# Substitutions in a minibinder against FtsZ

A tryptophan on a β-strand, beside a helix bearing methionine, leucine and valine, marked this site on Prevotellaceae FtsZ, a bacterial cell division protein. All structures and effects on binding described here were computed, so they are plausible guesses rather than measurements.

Target sequence: MKGNIKQGQELEALINQITSIPMTVAIKEEDLDYLHQAKAILKRRIHSFPKDDEPRVDSVIRELEDFGNIDYSQYDRIVIQIVTSSAYPLMMNELNRLVSLIDGKFSQAGVLWGIGTDNKLGDKILLQLVCSCQE

Starting 93-residue binder: NPKRKKLLSIDLHLNHNGEEYDFRIEMRFLVSELRKGEKYLFLLAAFMERYVAAVQAEDEDAIEAIKKEADDAGYDGDEVMRILERELKKHNQ

Predicted starting complex, target first:
């Protein structure tokens, strides 16, 4: 699910959604205060949905790479939250591939990372991406 | 100044079997490599919870699996394990 986020109630709901997830590496509400001054805010919410026997992270990477209609070069601030269950925790090779993709795609942006837990996910990865710019 | 180093840090919090842990992992990196340093700190922090769980359970296979994952991801697995161990020992002081 993706969409542009409006200032006001919609933005407050997004901030609450992100900060309400228990996180080992936390995104705090104050870390997101700058979003109230952003000119444009884009949200993406990606659940892993692997095809055949591929690793779950491959489906997340494919969706991130196949998002071709949006010019990400306009965004100077990126928030990325990676969520897994305790039973199927995020593996180091999965994290490394996601971090490397984001560093390559957003090389000119400041990136804020969060790692969280949601046991309703089963064996899935949830990735939330919030892109913003001040101008 | 390409030889100047900067201290980077990352904070993390975890709860394992009712015990609360707060860690601050700190490392110095060349200014020219700060983005790589931030990535490395993030990876170390993200796997600290698994390390704590494996050590508390005395699960040597789980500890070795973390090291193998670091090696497979292109990092120095021995260094990763030394850092995770160091941070846990600091907490237990």
């Amino acid at each position: 699910m993706k969409g542009n986020i409006k200032q006001g109630q919609e933005l407050e709901a997004l901030i609450n959604q992100i900060t309400s997830i228990p996180m080992t590496v936390a995104i705090k509400e104050e870390d997101l205060d700058y979003l109230h001054q952003a000119k444009a805010i884009l949200k993406r919410r990606i659940h892993s949905f692997p095809k055949d026997d591929e690793p779950r992270v491959d489906s997340v990477i494919r969706e991130l790479e196949d998002f071709g209609n949006i010019d990400y070069s306009q965004y100077d601030r990126i928030v990325i939250q990676i969520v897994t269950s305790s039973a199927y925790p995020l593996m180091m090779n999965e994290l490394n591939r996601l971090v490397s993709l984001i560093d390559g795609k957003f090389s000119q942006a400041g990136v804020l990372w969060g790692i969280g837990t949601d046991n309703k996910l089963g064996d899935k990865i949830l990735l939330q991406l919030v892109c913003s710019c001040q101008e | 100044n390409p030889k100047r180093k900067k201290l980077l840090s990352i904070d993390l919090h975890l709860n394992h079997n009712g015990e609360e842990y707060d860690f601050r992992i700190e490392m110095r990196f060349l200014v020219s490599e700060l983005r790589k340093g931030e990535k490395y700190l993030f990876l170390l922090a993200a796997f600290m919870e698994r390390y704590v769980a494996a050590v508390q359970a005395e699960d040597e296979d789980a500890i070795e699996a973390i090291k193998k994952e670091a090696d497979d991801a292109g990092y120095d697995g021995d260094e990763v394990m030394r850092i995770l161990e160091r941070e846990l020992k600091k907490h237990n002081q």

Each design modified the running best, and its substitutions were carried forward only where stated. Substituted residues belong to the binder, and the residues they contact belong to the target.

## L12I+E49G

Leu12, on the first strand, rested against target Thr24, to which Glu49, on the first helix, hydrogen-bonded. The model said the interface remained about as strong. Ile12 kept its contact while Gly49 lost the hydrogen bond, suggesting that this bond was dispensable.

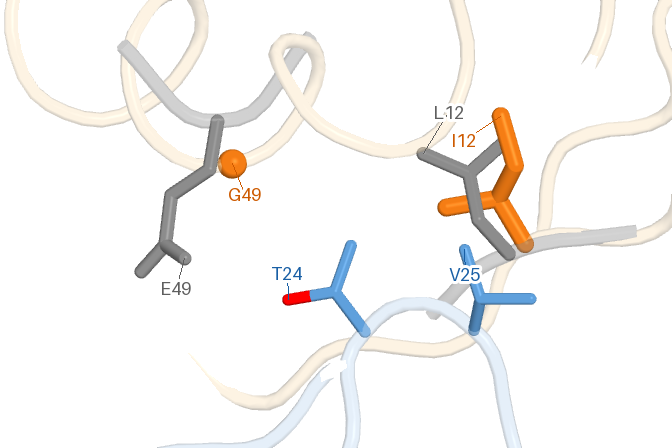
L12I+E49G near target Thr24 and Val25, with old side chains gray, new ones orange and target residues blue. Dashes in these pictures mark polar contacts in a single prediction; some don't hold up in repeat predictions, and the text doesn't count them.

## R35Y+F47W

On the first helix, Arg35 formed a salt bridge with Asp103 and hydrogen-bonded to the Phe106 and Ala109 backbones, while Phe47 contacted Leu90, Met91, Met92 and Leu95. Binding was expected to be far weaker, and the binder could not be placed reliably. Losing arginine's charge or crowding in tryptophan could have been responsible.

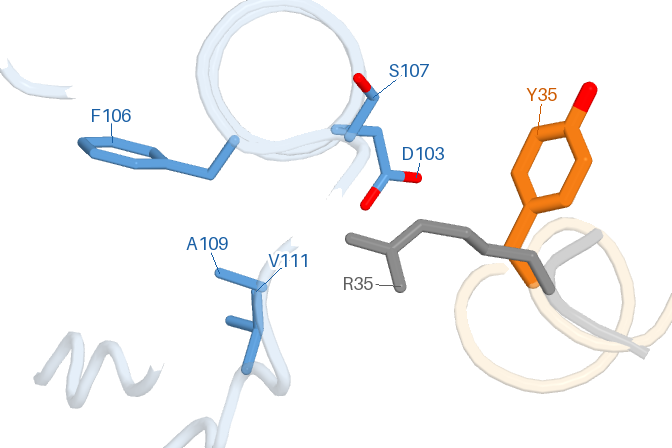
R35Y, laid onto the earlier pose, near target Asp103, Phe106 and Ala109.

## K39F+R50E

On the same helix, Lys39 hydrogen-bonded to Asn96 and Ser100 and touched Val99, while Arg50 lay against Pro89 and Met91. The pair left predicted affinity essentially unchanged. Phe39 met Val99, Asp103 and Trp113, perhaps compensating for Glu50, which found no lasting partner.

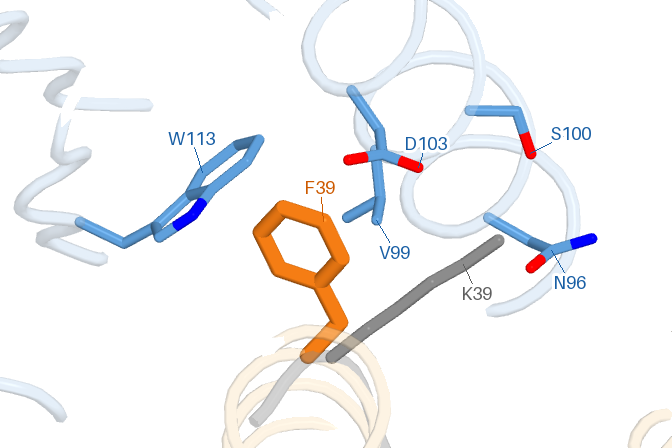
K39F near target Val99, Asp103 and Trp113.

## L43A+A46V

Midway along that helix, Leu43 contacted Leu95, while Ala46 only grazed Val25, Leu95 and Ile115. This design far outperformed the running best in the prediction and replaced it. Val46 nestled against Met92, Leu95 and Ile115, and Ala43 met Met92. Valine probably filled a hydrophobic gap while alanine made room, although neither was tried alone.

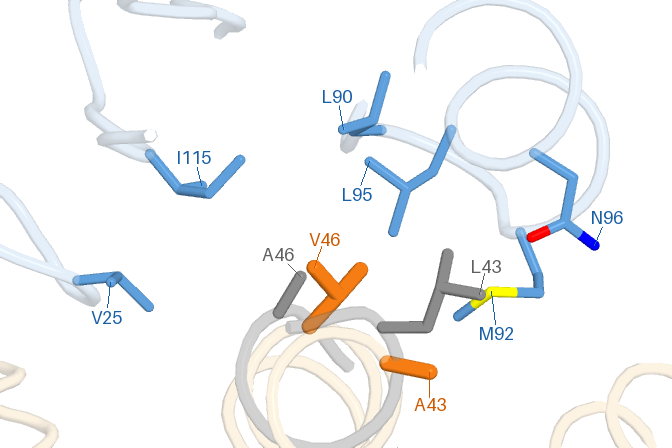
L43A+A46V near target Met92, Leu95 and Ile115.

## H13I+A45Y

His13, on the first strand, shared a backbone hydrogen bond with Thr24, and helical Ala45 skimmed Thr24 and Val25. The model indicated a much weaker interface, with no dependable arrangement. Tyrosine may have been too large for the space, though isoleucine could also have contributed.

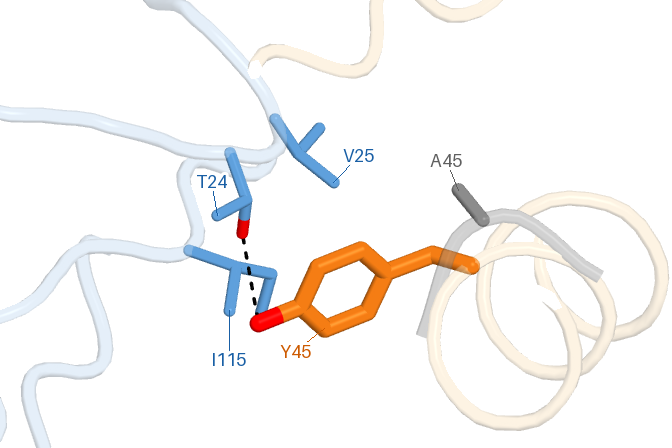
A45Y near target Thr24, Val25 and Ile115.

## E26K

Glu26, on the second strand, made no persistent target contact. Reversing its charge was expected to make binding no different. Lysine also found no partner, presumably lying too far from the interface.

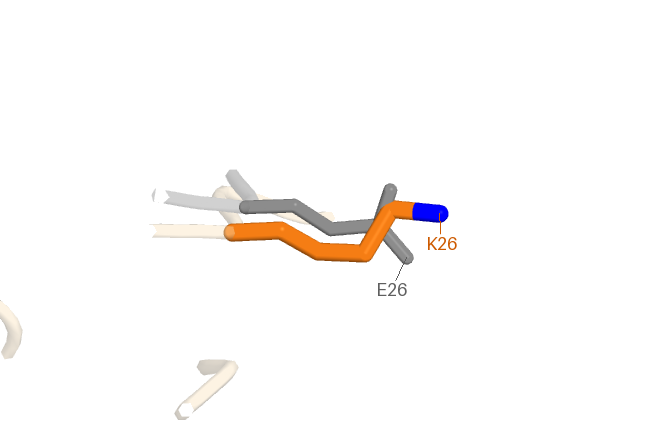
E26K, with no target residue close enough to draw.

## H13Y+F47L

His13 paired with the Thr24 backbone, and Phe47 now rested on Met92. The substitutions decreased predicted affinity. Both interactions survived, so the contacts did not explain the decline.

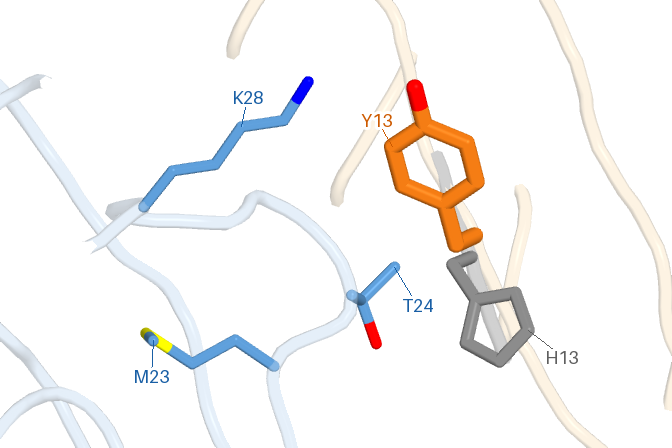
H13Y near target Met23, Thr24 and Lys28.

## D11L+F42W

Strand residue Asp11 brushed Thr24 and Val25, while helical Phe42 sat among Val25, Leu95, Trp113 and Ile115. In the prediction, this design fell far below the running best. Leu11 scarcely reached Thr24. Trp42 contacted only Val99 and Trp113, and binder Val46 exchanged Ile115 for Leu90, suggesting that the larger ring fitted poorly and disturbed its neighbor.

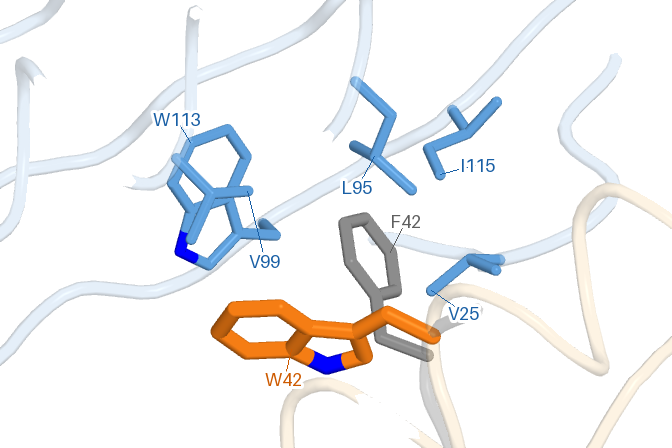
F42W near target Leu95, Val99, Trp113 and Ile115.

## K39E

Lys39 now touched Val99 and formed a salt bridge with Asp103. The model said K39E strengthened the interface, and it was carried forward. Glu39 retained Val99 but put a negative charge near Asp103, normally a penalty. However, binder Lys36 gained a salt bridge to Asp103, and binder Arg35 recovered backbone hydrogen bonds lost with L43A+A46V. These gains may have outweighed the repulsion.

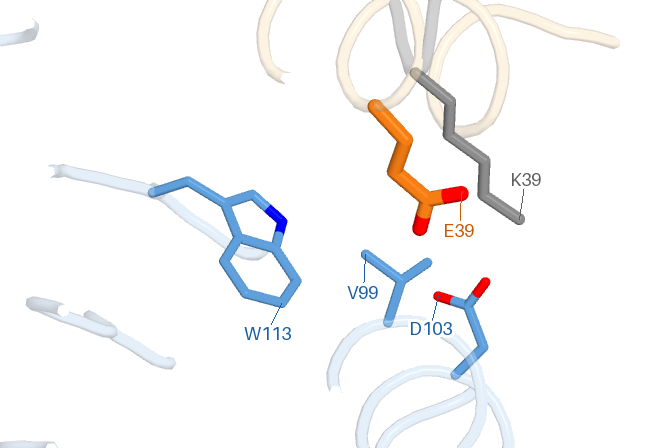
K39E near target Val99, Asp103 and Trp113.

## L12I+E49P

Leu12 leaned on Thr24, and Glu49 hydrogen-bonded to it. Binding was expected to become much weaker. Pro49 touched Thr24 without that bond, and Ile12 hardly reached it. Because L12I+E49G had been tolerated, the likely cause was proline, which lacks a backbone amide hydrogen and distorts helices.

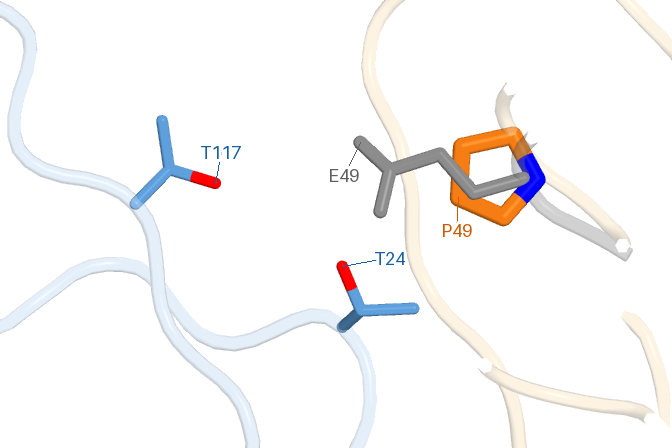
E49P near target Thr24 and Thr117.

## L14F+K36I+F42V

Strand residue Leu14 touched Thr24, helical Lys36 paired with Asp103, and Phe42 contacted Val25, Leu95 and Trp113 through Ile115. Predicted affinity stayed about the same. Val42 retained Trp113 and Ile115, Phe14 merely brushed Thr24, and Ile36 lost the salt bridge. Apparently, position 42 did not require an aromatic ring.

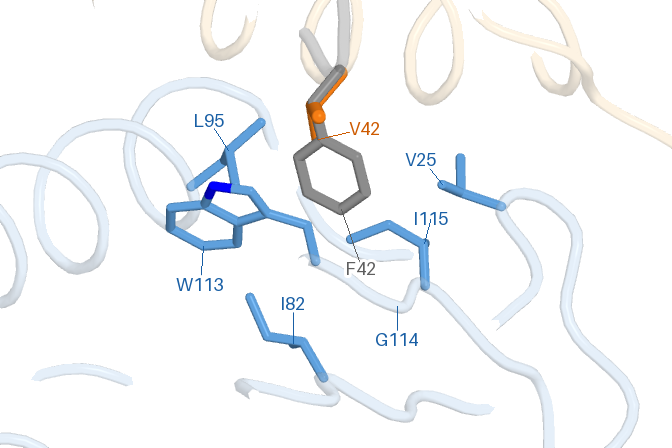
F42V near target Val25, Leu95, Trp113 and Ile115.

## H13Q

His13 hydrogen-bonded to Thr24, backbone to backbone. The glutamine design was predicted to match the running best. The bond persisted, probably because it did not involve the side chain.

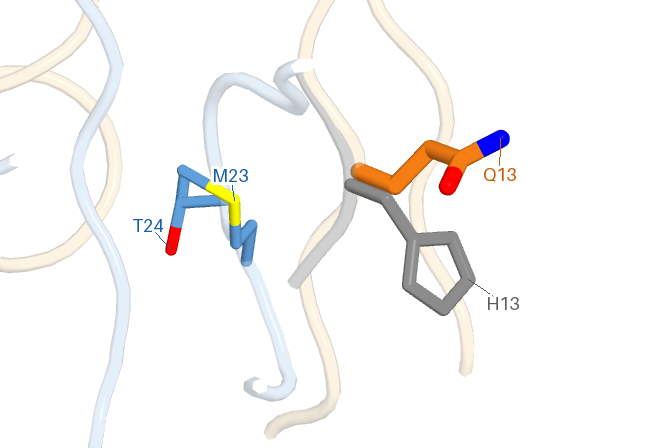
H13Q near target Met23 and Thr24.

## L12I+L14I+F42V

Both leucines contacted Thr24, while Phe42 occupied the hydrophobic patch around Trp113. The model indicated a stronger interface, and this became the running best. Both isoleucines only grazed Thr24, Val42 met Leu95, Trp113 and Ile115, and binder Val46 gained Leu90. Isoleucine's preference for strands and a better-seated helix may have combined, but no single substitution could be credited.

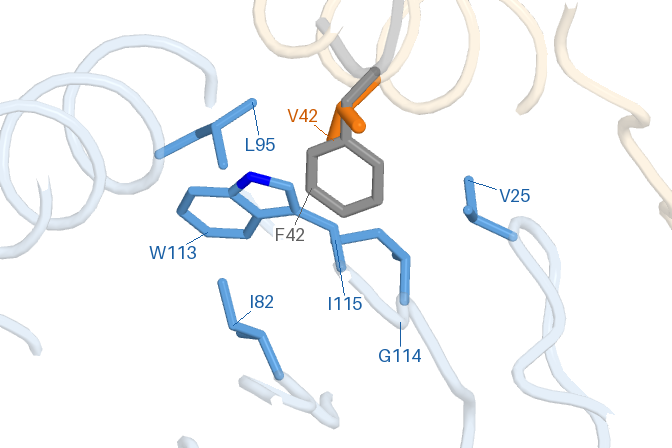
F42V beside target Leu95, Trp113 and Ile115.

## H13M

His13 still paired with the Thr24 backbone. Methionine was expected to leave binding much as it was. It kept the hydrogen bond, again suggesting that the backbone mattered most here.

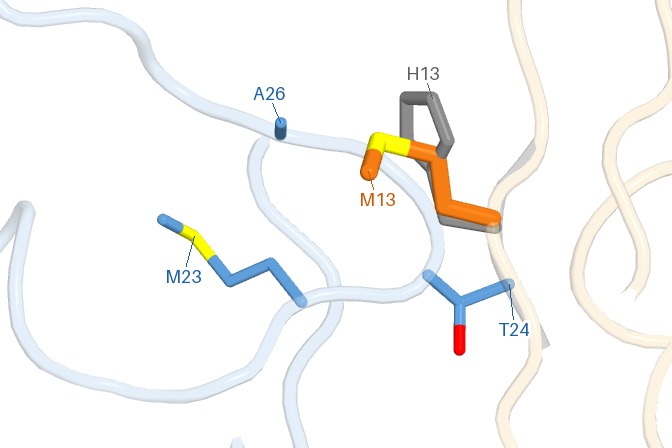
H13M near target Met23, Thr24 and Ala26.

## H13Y+R35F

His13 bonded to Thr24, while Arg35 engaged Asp103 and the Phe106 and Ala109 backbones. The pair sharply decreased predicted affinity. Tyr13 kept its bond and added contact with Ala26, but Phe35 only skimmed Ser107 and Ala109. The likely cost was arginine's charge and hydrogen-bond donors, which a phenyl ring cannot supply.

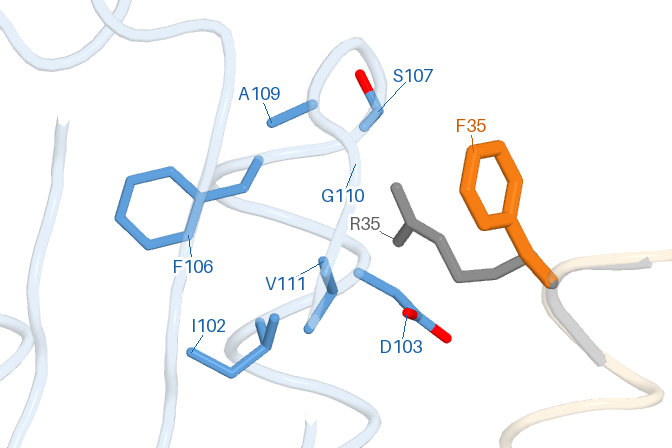
R35F near target Asp103, Phe106, Ser107 and Ala109.

## H13Y+V42I

His13 paired with Thr24, and Val42 contacted Leu95, Trp113 and Ile115. This design drew level with the running best in the prediction. Tyr13 preserved the pairing, and Ile42 additionally reached Val25. Tolerance of tyrosine here further implicated R35F in the preceding decline.

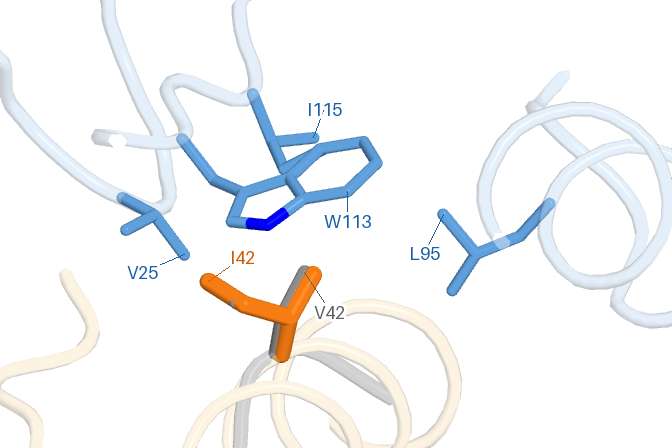
V42I near target Val25, Leu95, Trp113 and Ile115.

## A45E+F47Y+R50A

Ala45 lay just within reach of Thr24 and Val25, Phe47 touched Met92, and Arg50 contacted Pro89 and Met91. The model said the interface was greatly weakened and offered no trustworthy placement. Burying glutamate, adding a hydroxyl or removing arginine's packing might each have contributed.

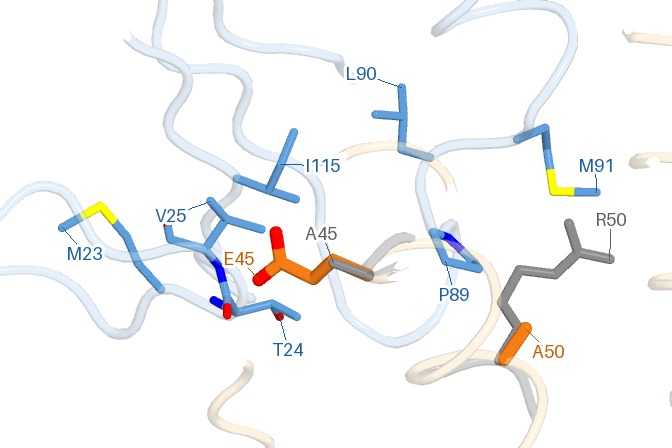
A45E+R50A, laid onto the earlier pose, near target Thr24, Val25, Pro89 and Met91.

## H13Q+V42I+F47L

His13 bonded to Thr24, Val42 sat against Leu95, Trp113 and Ile115, and Phe47 met Met92. Binding was expected to be about the same. Those contacts survived, and Ile42 added Val25. Leucine therefore seemed acceptable at position 47 in this setting, despite the decline with H13Y+F47L.

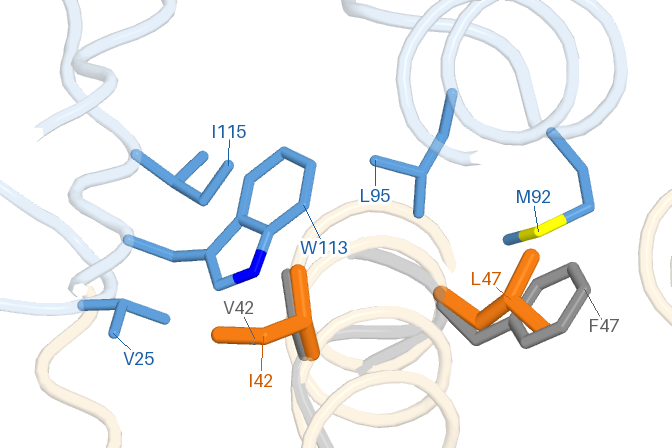
V42I+F47L near target Val25, Met92, Leu95 and Trp113.

## What the target wants from a binder

The best design combined L12I+L14I+K39E+F42V+L43A+A46V. It had a confidently modelled interface and was predicted to bind far better than the start.

Final sequence: NPKRKKLLSIDIHINHNGEEYDFRIEMRFLVSELRKGEEYLVALAVFMERYVAAVQAEDEDAIEAIKKEADDAGYDGDEVMRILERELKKHNQ

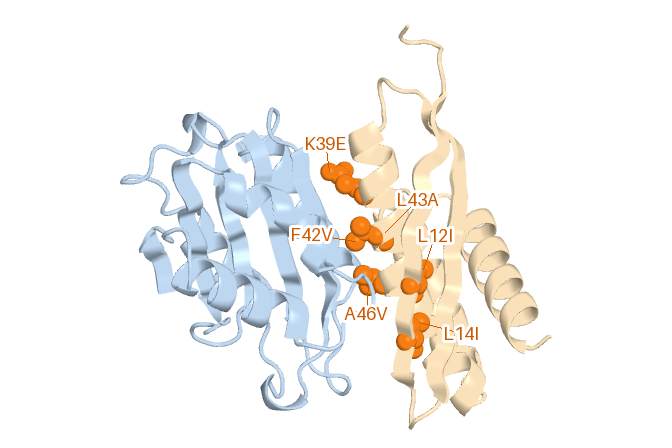
The final complex, with the target pale blue, the binder pale orange and side chains differing from the start as orange spheres.

The predictions favored compact hydrophobic side chains on the binder's first helix: valine or isoleucine at 42, alanine at 43 and valine at 46, together covering target Leu90, Met92, Leu95, Trp113 and Ile115. At the edges, they favored binder Arg35 against target Asp103 and the nearby loop backbone, glutamate over lysine at 39, and backbone pairing between binder position 13 and target Thr24, which histidine, glutamine and methionine served about equally.

They argued against aromatics at binder position 35, tryptophan at 42, bulky or charged residues at 45, tryptophan or tyrosine at 47, and proline at 49. Each of these warnings remained an inference, because each came from a design with several substitutions.